# Fitting a minibinder to lumazine synthase

The surface this binder covered was a patch of helices and neighbouring strands, with greasy side chains in the middle and charged ones around the edge. It belongs to 6,7-dimethyl-8-ribityllumazine synthase from Alphaproteobacteria, an enzyme of riboflavin biosynthesis.

The target sequence: MTEERRVLIVEARFYQDIADELAKGAQRELEEAGLGHDRLAVPGVFEVPGAIRFAIRAMETHSATTNYAGLVALGTVIRGETDHYEHISREATRALMDIATQQSVALGFGILTCDTQDQAKARAAVDQGNKGAEAVRACLRMMEVKKDFRLAQR

The starting design, a 63-residue minibinder: MEDLKYKGFDFEEFKQYFGDDPDSKISFKVNVLNIIAMANGLPFEEVDEYEELAQKYVDELYQ

Folding the sequences together gives this model.
């Protein structure tokens, strides 16, 4: 088998130090699985679903140079610091759920919704919560599930 | 739900890929719904019914 399997990480980087830890955990997990990846940075969580839709559209229209087997969404929203916290969290989650179910894509969900930066840092830290790695593990498992339902073969 | 399977897919086993915090519950629910959609091949306009089913798996597996 010579098929290249790559994952696209779409990451909101508003909280740069937290985003760095999420990406580090995700990249280490992908490296351990022997998978290549690309990173697509967006300013905030609100932009993540749209960027994923663009990537899917590009693959469908053969405009993309890479055909991603899975997608991972990373980001952080902090109560009281992020304008419209509840709106952004709810809208991003709904949009990503719609994308996954409507497009039958393997999606790892690593968007943190926390009360404080210290809480988010603990969840992102590769030696603590390591949520970036958890999102990748979910994505990889969904790639297997998709294959089991024979969706990846088509 | 006996042994927490859905059309042969074992959600108790699947939960092991997710943590126990609130962010993990959301991630689990999104992916449970994705699996249900794959298993049924149904249009998205039936989401409310399947979303309630997905939430039942979350409630049972996350106490």
């Amino acid at each position: 088998m010579t098929e290249e399997r790559r994952v696209l990480i779409v990451e909101a980087r508003f909280y740069q130090d937290i985003a760095d830890e999420l990406a580090k955990g995700a990249q280490r997990e992908l490296e351990e699985a022997g998978l290549g990846h690309d990173r697509l940075a967006v300013p905030g969580v609100f932009e993540v679903p749209g960027a994923i839709r663009f990537a899917i559209r590009a693959m469908e229209t053969h405009s993309a140079t890479t055909n991603y087997a899975g997608l991972v969404a990373l980001g952080t929203v902090i109560r009281g610091e992020t304008d419209h916290y509840e709106h952004i969290s709810r809208e991003a989650t709904r949009a990503l759920m719609d994308i996954a179910t409507q497009q039958s894509v393997a999606l790892g969900f690593g968007i943190l919704t926390c009360d404080t930066q210290d809480q988010a840092k603990a969840r992102a830290a590769v030696d603590q919560g390591n949520k970036g790695a958890e999102a990748v593990r979910a994505c990889l498992r969904m790639m297997e599930v998709k294959k089991d339902f024979r969706l990846a073969q088509r | 739900m006996e042994d927490l399977k859905y059309k042969g897919f074992d959600f108790e086993e699947f939960k092991q890929y997710f943590g126990d915090d609130p962010d993990s519950k959301i991630s689990f629910k999104v992916n449970v719904l994705n699996i249900i959609a794959m298993a049924n091949g149904l249009p998205f306009e039936e989401v409310d019914e399947y979303e309630e089913l997905a939430q039942k798996y979350v409630d049972e597996l996350y106490q």

The binder's second helix made most of the contacts, joined by its first helix and nearby loops. All structures and binding effects here came from computation, not measurement. A script chose the mutations, always in the binder, and each mutant was compared with the incumbent, the best design up to that point.

## 1. Asp21Asn and Asp23Glu

In the Asp21Asn/Asp23Glu mutant, the predicted interaction with the target was preserved. Loop residue 21 traded a salt bridge to the target's Lys131 for a hydrogen bond and touched its Arg123. In the second helix, the longer Glu23 kept the Arg123 salt bridge and reached Lys131, but lost the hydrogen bonds to the target's Thr113. The binder's Asn31 gained one to the backbone of the target's Leu107. Gains and losses apparently cancelled, and the starting design stayed.

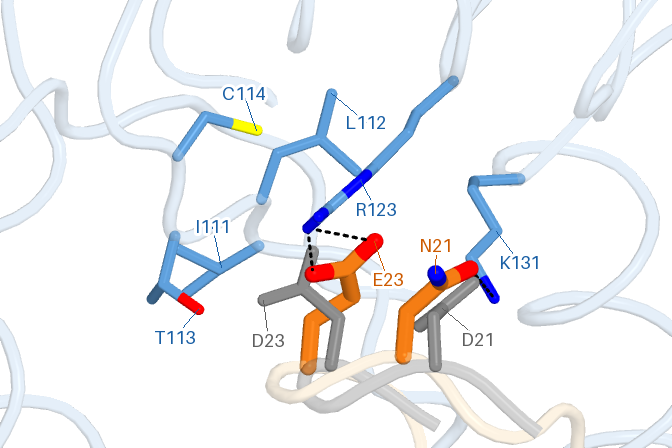
Asp21Asn and Asp23Glu near the target's Thr113, Arg123 and Lys131, with old side chains gray, new ones orange and target residues blue. In every panel, a dashed line is a polar contact in that particular model; the discussion ignores those that don't recur across predictions.

## 2. Phe14Asp, Ile26Val and Ala37Arg

Here's my read on Phe14Asp, Ile26Val and Ala37Arg: probably a large loss in predicted affinity. The mutant had no reliable placement, leaving only the old contacts to reason from. Phe14, in the first helix, had rested against the target's Arg141 and Met142, while Ile26 and Ala37 met its Phe109 and Thr101. Replacing a ring with a carboxylate beside methionine looked costly, though any of the three could have contributed.

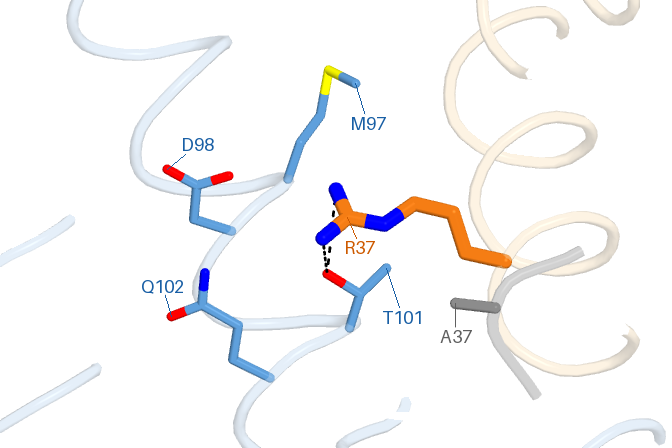
Ala37Arg beside the target's Met97, Asp98, Thr101 and Gln102.

## 3. Ile35Arg, Met38Phe and Phe44Ile

Let's talk about Ile35Arg, Met38Phe and Phe44Ile. Together they badly hurt predicted binding, and no convincing complex emerged. Ile35 had nestled against the target's Met142 and Val145, an unwelcoming spot for a charge. Flexible Met38 had met the target's Lys146 and Phe149, where a rigid ring might not fit. Loop residue Phe44 had covered the target's Asp98, Thr101 and Gln102.

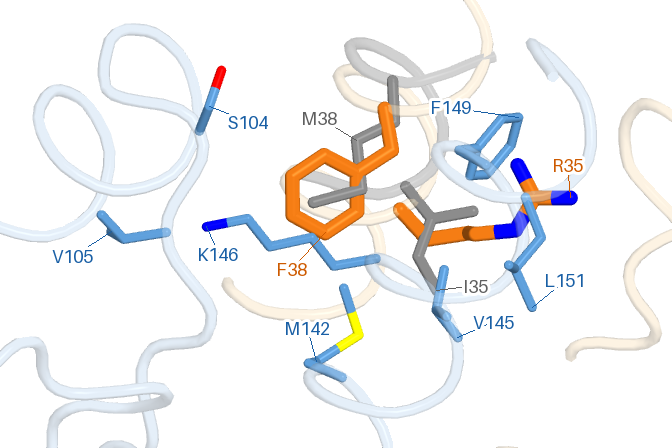
Ile35Arg and Met38Phe near the target's Met142, Val145, Lys146 and Phe149.

## 4. Phe9Met, Phe14His and Ala39Arg

The Phe9Met/Phe14His/Ala39Arg mutant looked like a far worse binder than the incumbent in the model, with no dependable position on the target. Loop residue Phe9 had touched the target's Val145, Phe14 its Arg141 and Met142, and Ala39 its Phe149. Histidine and arginine made this largely greasy contact more polar, which may explain the drop.

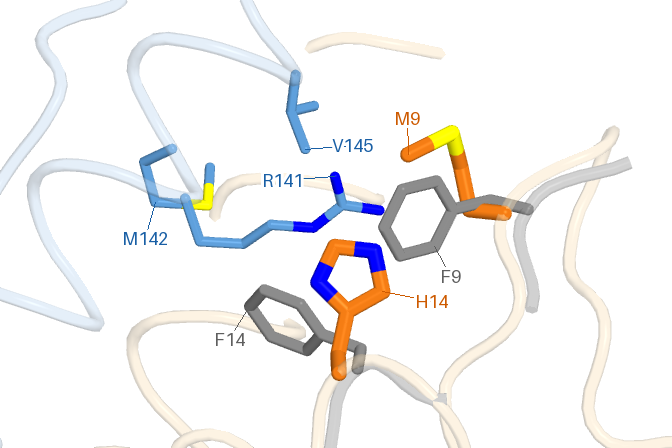
Phe9Met and Phe14His beside the target's Arg141, Met142 and Val145.

## 5. Glu13Gln and Asn31His

In the Glu13Gln/Asn31His mutant, the computed interaction was greatly weakened, and the binding geometry became uncertain. Glutamine removed the charge behind Glu13's salt bridge to the target's Arg141. Asn31, midway along the second helix, had sat against the target's Met142, where histidine may have been too bulky. The two effects could not be separated.

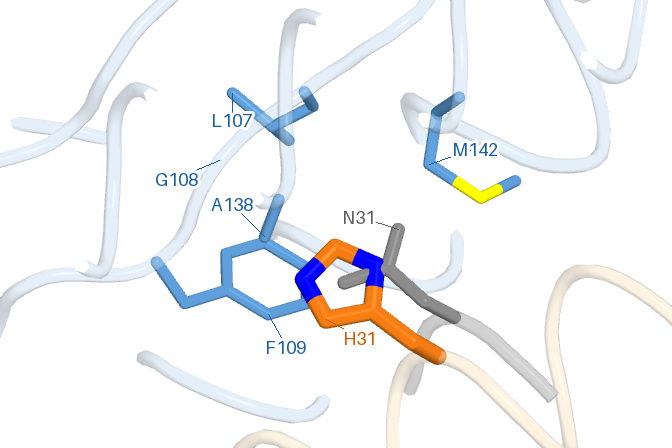
Asn31His among the target's Leu107, Phe109, Ala138 and Met142.

## 6. Ser24His and Ser27Tyr

My read on Ser24His with Ser27Tyr: probably a steep fall in modelled affinity. No trustworthy arrangement was found. Both serines lay early in the second helix, Ser24 hydrogen bonding to the target's Lys131 and Glu134, and Ser27 lying against its Phe109. Rings in place of such small side chains could have held the helix off the surface.

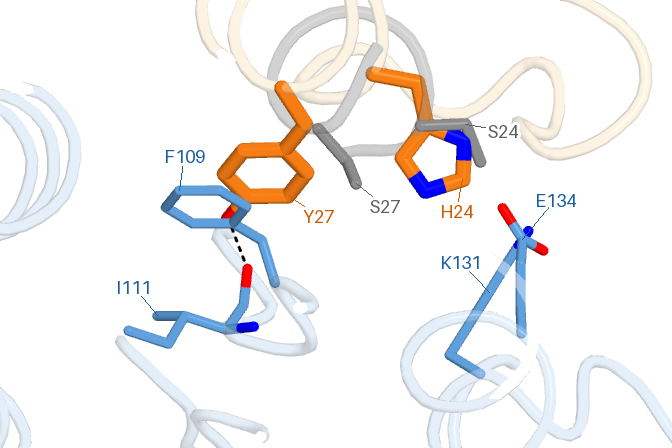
Ser24His and Ser27Tyr near the target's Phe109, Lys131 and Glu134.

## 7. Ser24Trp, Ser27Ile and Phe44Gln

Let's turn to Ser24Trp, Ser27Ile and Phe44Gln. They sharply reduced predicted binding and left the placement unresolved. Tryptophan could hardly reproduce Ser24's compact bonding to the target's Lys131 and Glu134, and isoleucine added branched bulk beside its Phe109. Crowding was again plausible, although the loss of the binder's Phe44 ring complicated that reading.

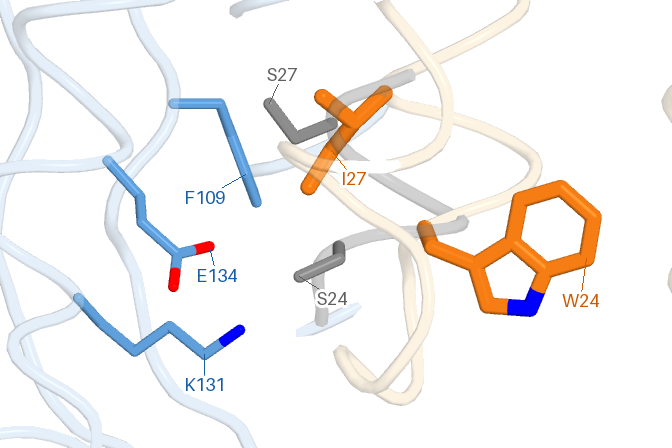
Ser24Trp and Ser27Ile beside the target's Phe109, Lys131 and Glu134.

## 8. Tyr17Leu, Phe18Glu and Ser24Thr

The Tyr17Leu/Phe18Glu/Ser24Thr mutant was predicted to be a much worse binder than the incumbent, and it did not dock convincingly. Tyr17 had leaned on the target's Arg141 and Phe18 on its Ala138. Both rings disappeared, and a charge arrived at a nonpolar contact. Threonine kept Ser24's hydroxyl, but its extra methyl could not be judged separately.

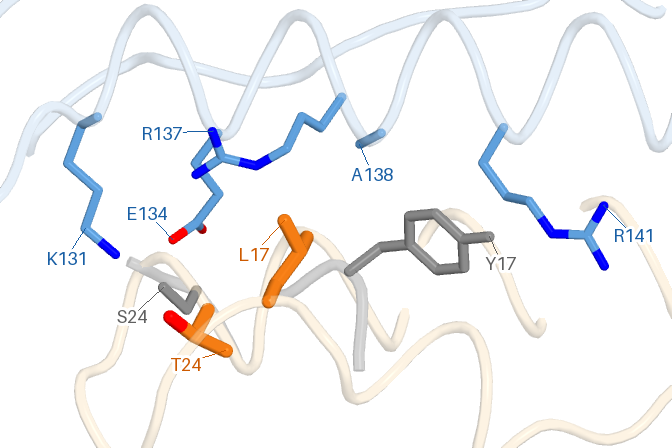
Tyr17Leu and Ser24Thr laid onto the incumbent's pose, near the target's Lys131, Glu134 and Arg141.

## 9. Ser27Ala, Val30Ile and Asn34Ala

In the Ser27Ala/Val30Ile/Asn34Ala mutant, the predicted interaction was strengthened. All three lay along one face of the second helix. Ala27 still met the target's Phe109, and the longer Ile30 reached that ring while keeping contact with its Met97. Ala34 retained only the target's Ala100, giving up Thr101, Met142 and a hydrogen bond to the Val105 backbone. The binder's Asn31 gained a hydrogen bond to the target's Leu107 backbone, as it had in the first mutant.

A less polar face, helped by alanine's liking for helices, may have seated better. This mutant became the incumbent.

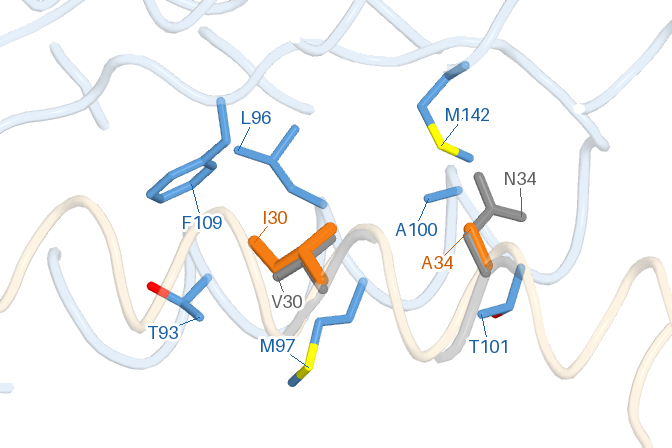
Val30Ile and Asn34Ala among the target's Met97, Ala100, Thr101 and Phe109.

## 10. Ala37Tyr and Val47Ile

Here's how I read Ala37Tyr with Val47Ile: probably a gain in predicted affinity. Near the end of the second helix, Tyr37 met the target's Thr101 just as alanine had, perhaps covering it more fully. Loop residue 47 went from grazing the target's Arg94 to making no lasting contact. The tyrosine was the likelier contributor, though it was never tested alone. Both mutations were carried forward.

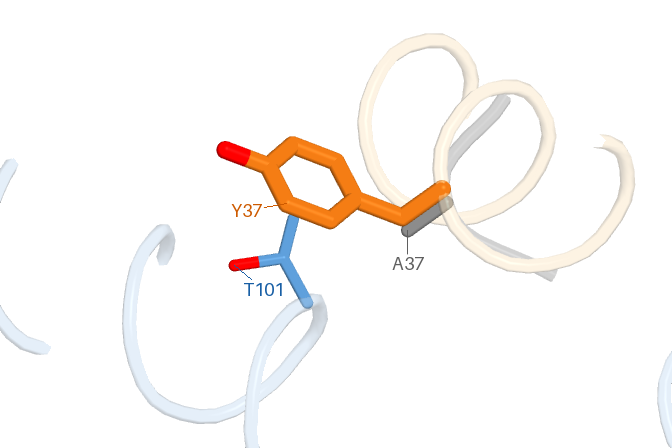
Ala37Tyr beside the target's Thr101.

## 11. Glu2Lys, Phe44Leu and Asp48Glu

Next came Glu2Lys, Phe44Leu and Asp48Glu. They helped predicted binding. Position 2, near the N-terminus, and position 48, in the third helix, had no persistent target contact before or after. Phe44 had by now lost its hold on the target, and Leu44 only brushed the target's Gln102. The binder's Leu42 picked up the target's Ser104. These small changes did not really explain the gain, but all three mutations entered the incumbent.

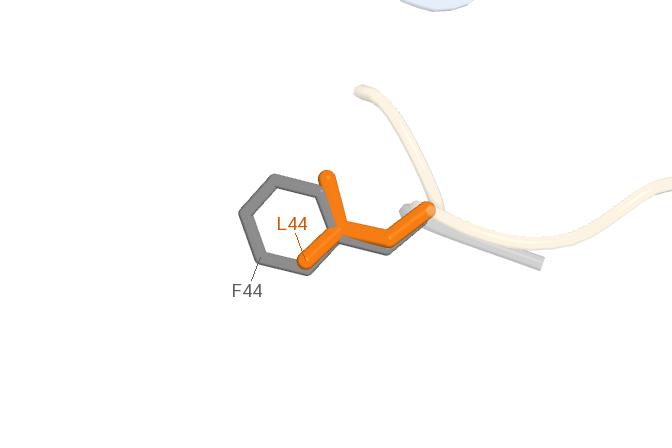
Phe44Leu, with no target residue close enough to draw.

## 12. Tyr17Asp, Ile30Ala and Glu46His

The Tyr17Asp/Ile30Ala/Glu46His mutant looked far worse than the incumbent in its computed binding. The electrostatics seemed attractive: Asp17 replaced ring contact with a salt bridge to the target's Arg141, and His46 removed a negative loop charge near its Asp98.

Ala30 still touched the target's Met97 and Phe109, but the binder's Ile26 and Ala27 lost Phe109, and its Phe14 lost the target's Met142. New contacts from the binder's Phe18, Asn31 and Met38 suggested a shifted fit. Poorer hydrophobic packing may have outweighed the better charge pairing.

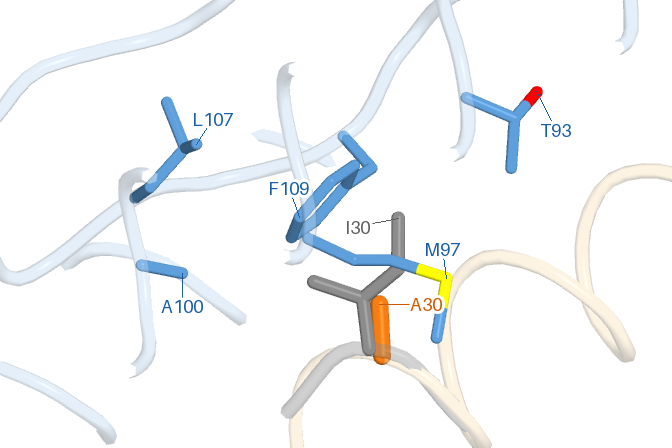
Ile30Ala near the target's Met97, Leu107 and Phe109.

## 13. Asp21Met and Tyr37Leu

In the Asp21Met/Tyr37Leu mutant, the modelled interaction was severely weakened, with no credible complex. Asp21 had touched the target's Arg123 and formed a salt bridge with its Lys131. Methionine offered neither that charge nor the hydrogen bond asparagine had supplied earlier. Leucine also removed the ring over the target's Thr101, so the cause remained ambiguous.

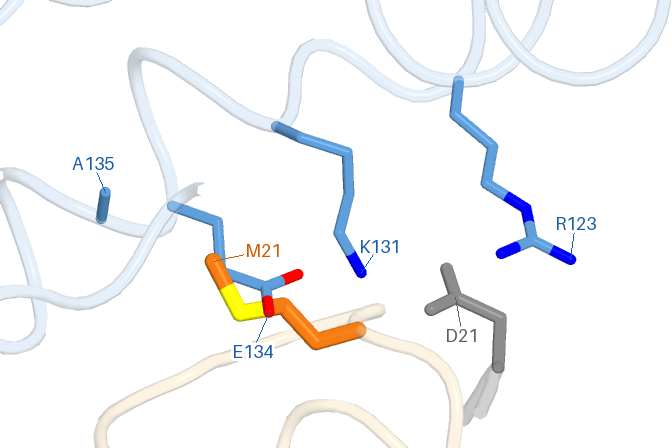
Asp21Met laid onto the incumbent's pose, near the target's Arg123, Lys131 and Glu134.

## 14. Phe14Val and Ile30Glu

My take on Phe14Val with Ile30Glu: probably a major loss in predicted affinity. The model could not place this mutant with any certainty. Valine had less reach than Phe14 toward the target's Arg141 and Met142. Glutamate put a charge where Ile30 had met the target's Met97 and Phe109, and burying it there would probably be expensive.

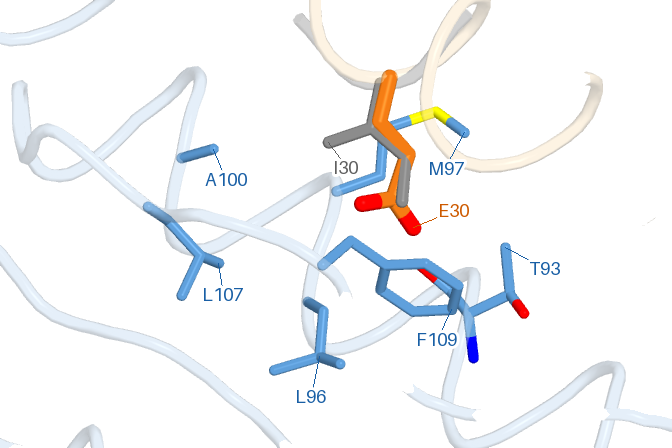
Ile30Glu among the target's Leu96, Met97, Leu107 and Phe109.

## 15. Tyr37Met, Leu42Asn and Glu46Leu

Consider Tyr37Met, Leu42Asn and Glu46Leu. They hurt predicted binding. Met37 still met the target's Thr101. In the following loop, Asn42 hydrogen bonded to the target's Ser104 but lost leucine's contact with its Leu151, while Leu46 removed the like charge near its Asp98. The binder's Tyr17 and Leu44 gained contacts, and its Asp23 fitted less closely against the target's Arg123. Reduced nonpolar coverage at positions 37 and 42 may have cost more than the rest returned.

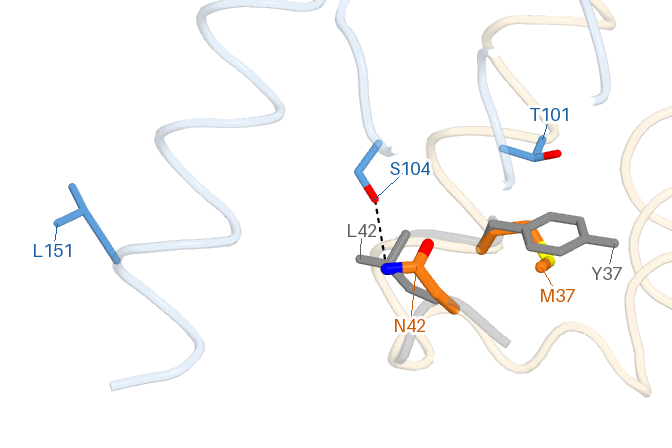
Tyr37Met and Leu42Asn near the target's Thr101, Ser104 and Leu151.

## 16. Glu13Gln, Ile30Met and Met38Leu

The Glu13Gln/Ile30Met/Met38Leu mutant looked like a worse predicted binder than the incumbent. Gln13 lost the salt bridge to the target's Arg141 and found no replacement. Leu38 kept the target's Lys146 and Phe149 but no longer reached Leu151. Met30 added the target's Thr93 to Met97 and Phe109, yet the mutant still fell behind, plausibly because of the other two losses.

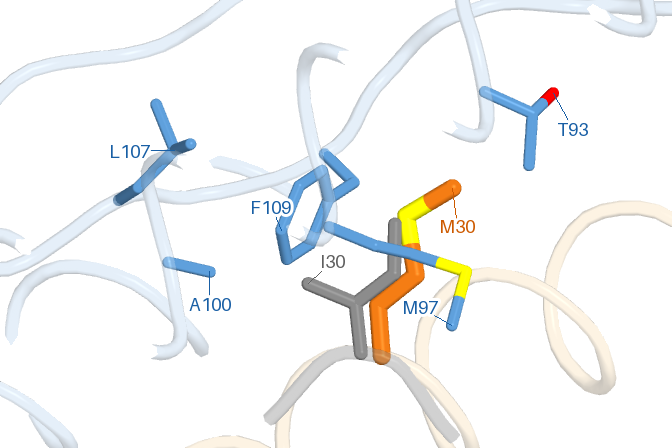
Ile30Met beside the target's Thr93, Met97 and Phe109.

## The best design

The best design was mutant 11, predicted to bind far better than the start, with a confidently modelled interface. It carried Glu2Lys, Ser27Ala, Val30Ile, Asn34Ala, Ala37Tyr, Phe44Leu, Val47Ile and Asp48Glu.

Its sequence: MKDLKYKGFDFEEFKQYFGDDPDSKIAFKINVLAIIYMANGLPLEEIEEYEELAQKYVDELYQ

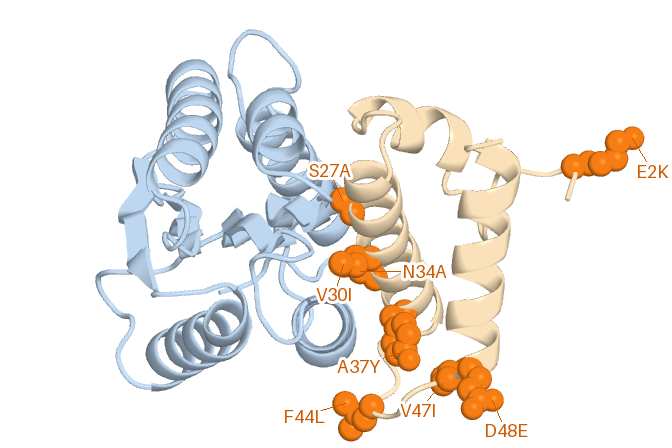
The final complex, with the target pale blue, the binder pale orange and side chains that differ from the start as orange spheres.

## What this target wants

Every mutant combined mutations, so these preferences are inferences. The predictions favored a mostly nonpolar second helix: binder isoleucines 26 and 30 against the target's Phe109, small alanines at 27 and 34, and Tyr37 over the target's Thr101. The binder's Ile35, Met38, Ala39 and Leu42 covered the target's patch around Val145, Phe149 and Leu151. Rings at binder positions 9, 14, 17 and 18 lined the target helix carrying Arg141 and Met142.

The favored polar groups had specific partners on the target: Glu13 with Arg141, Asp21 with Lys131, Asp23 with Thr113 and Arg123, Ser24 with Lys131 and Glu134, and Asn31 with the Leu107 backbone. The binder's Glu51 also paired with the target's Arg94.

The predictions disfavored mutants with bulk at binder positions 24, 27 or 31, charge at 30 or 35, or smaller replacements for the rings at 14 and 17. Overall, they favored a snug hydrophobic fit over an extra polar bond gained at its expense.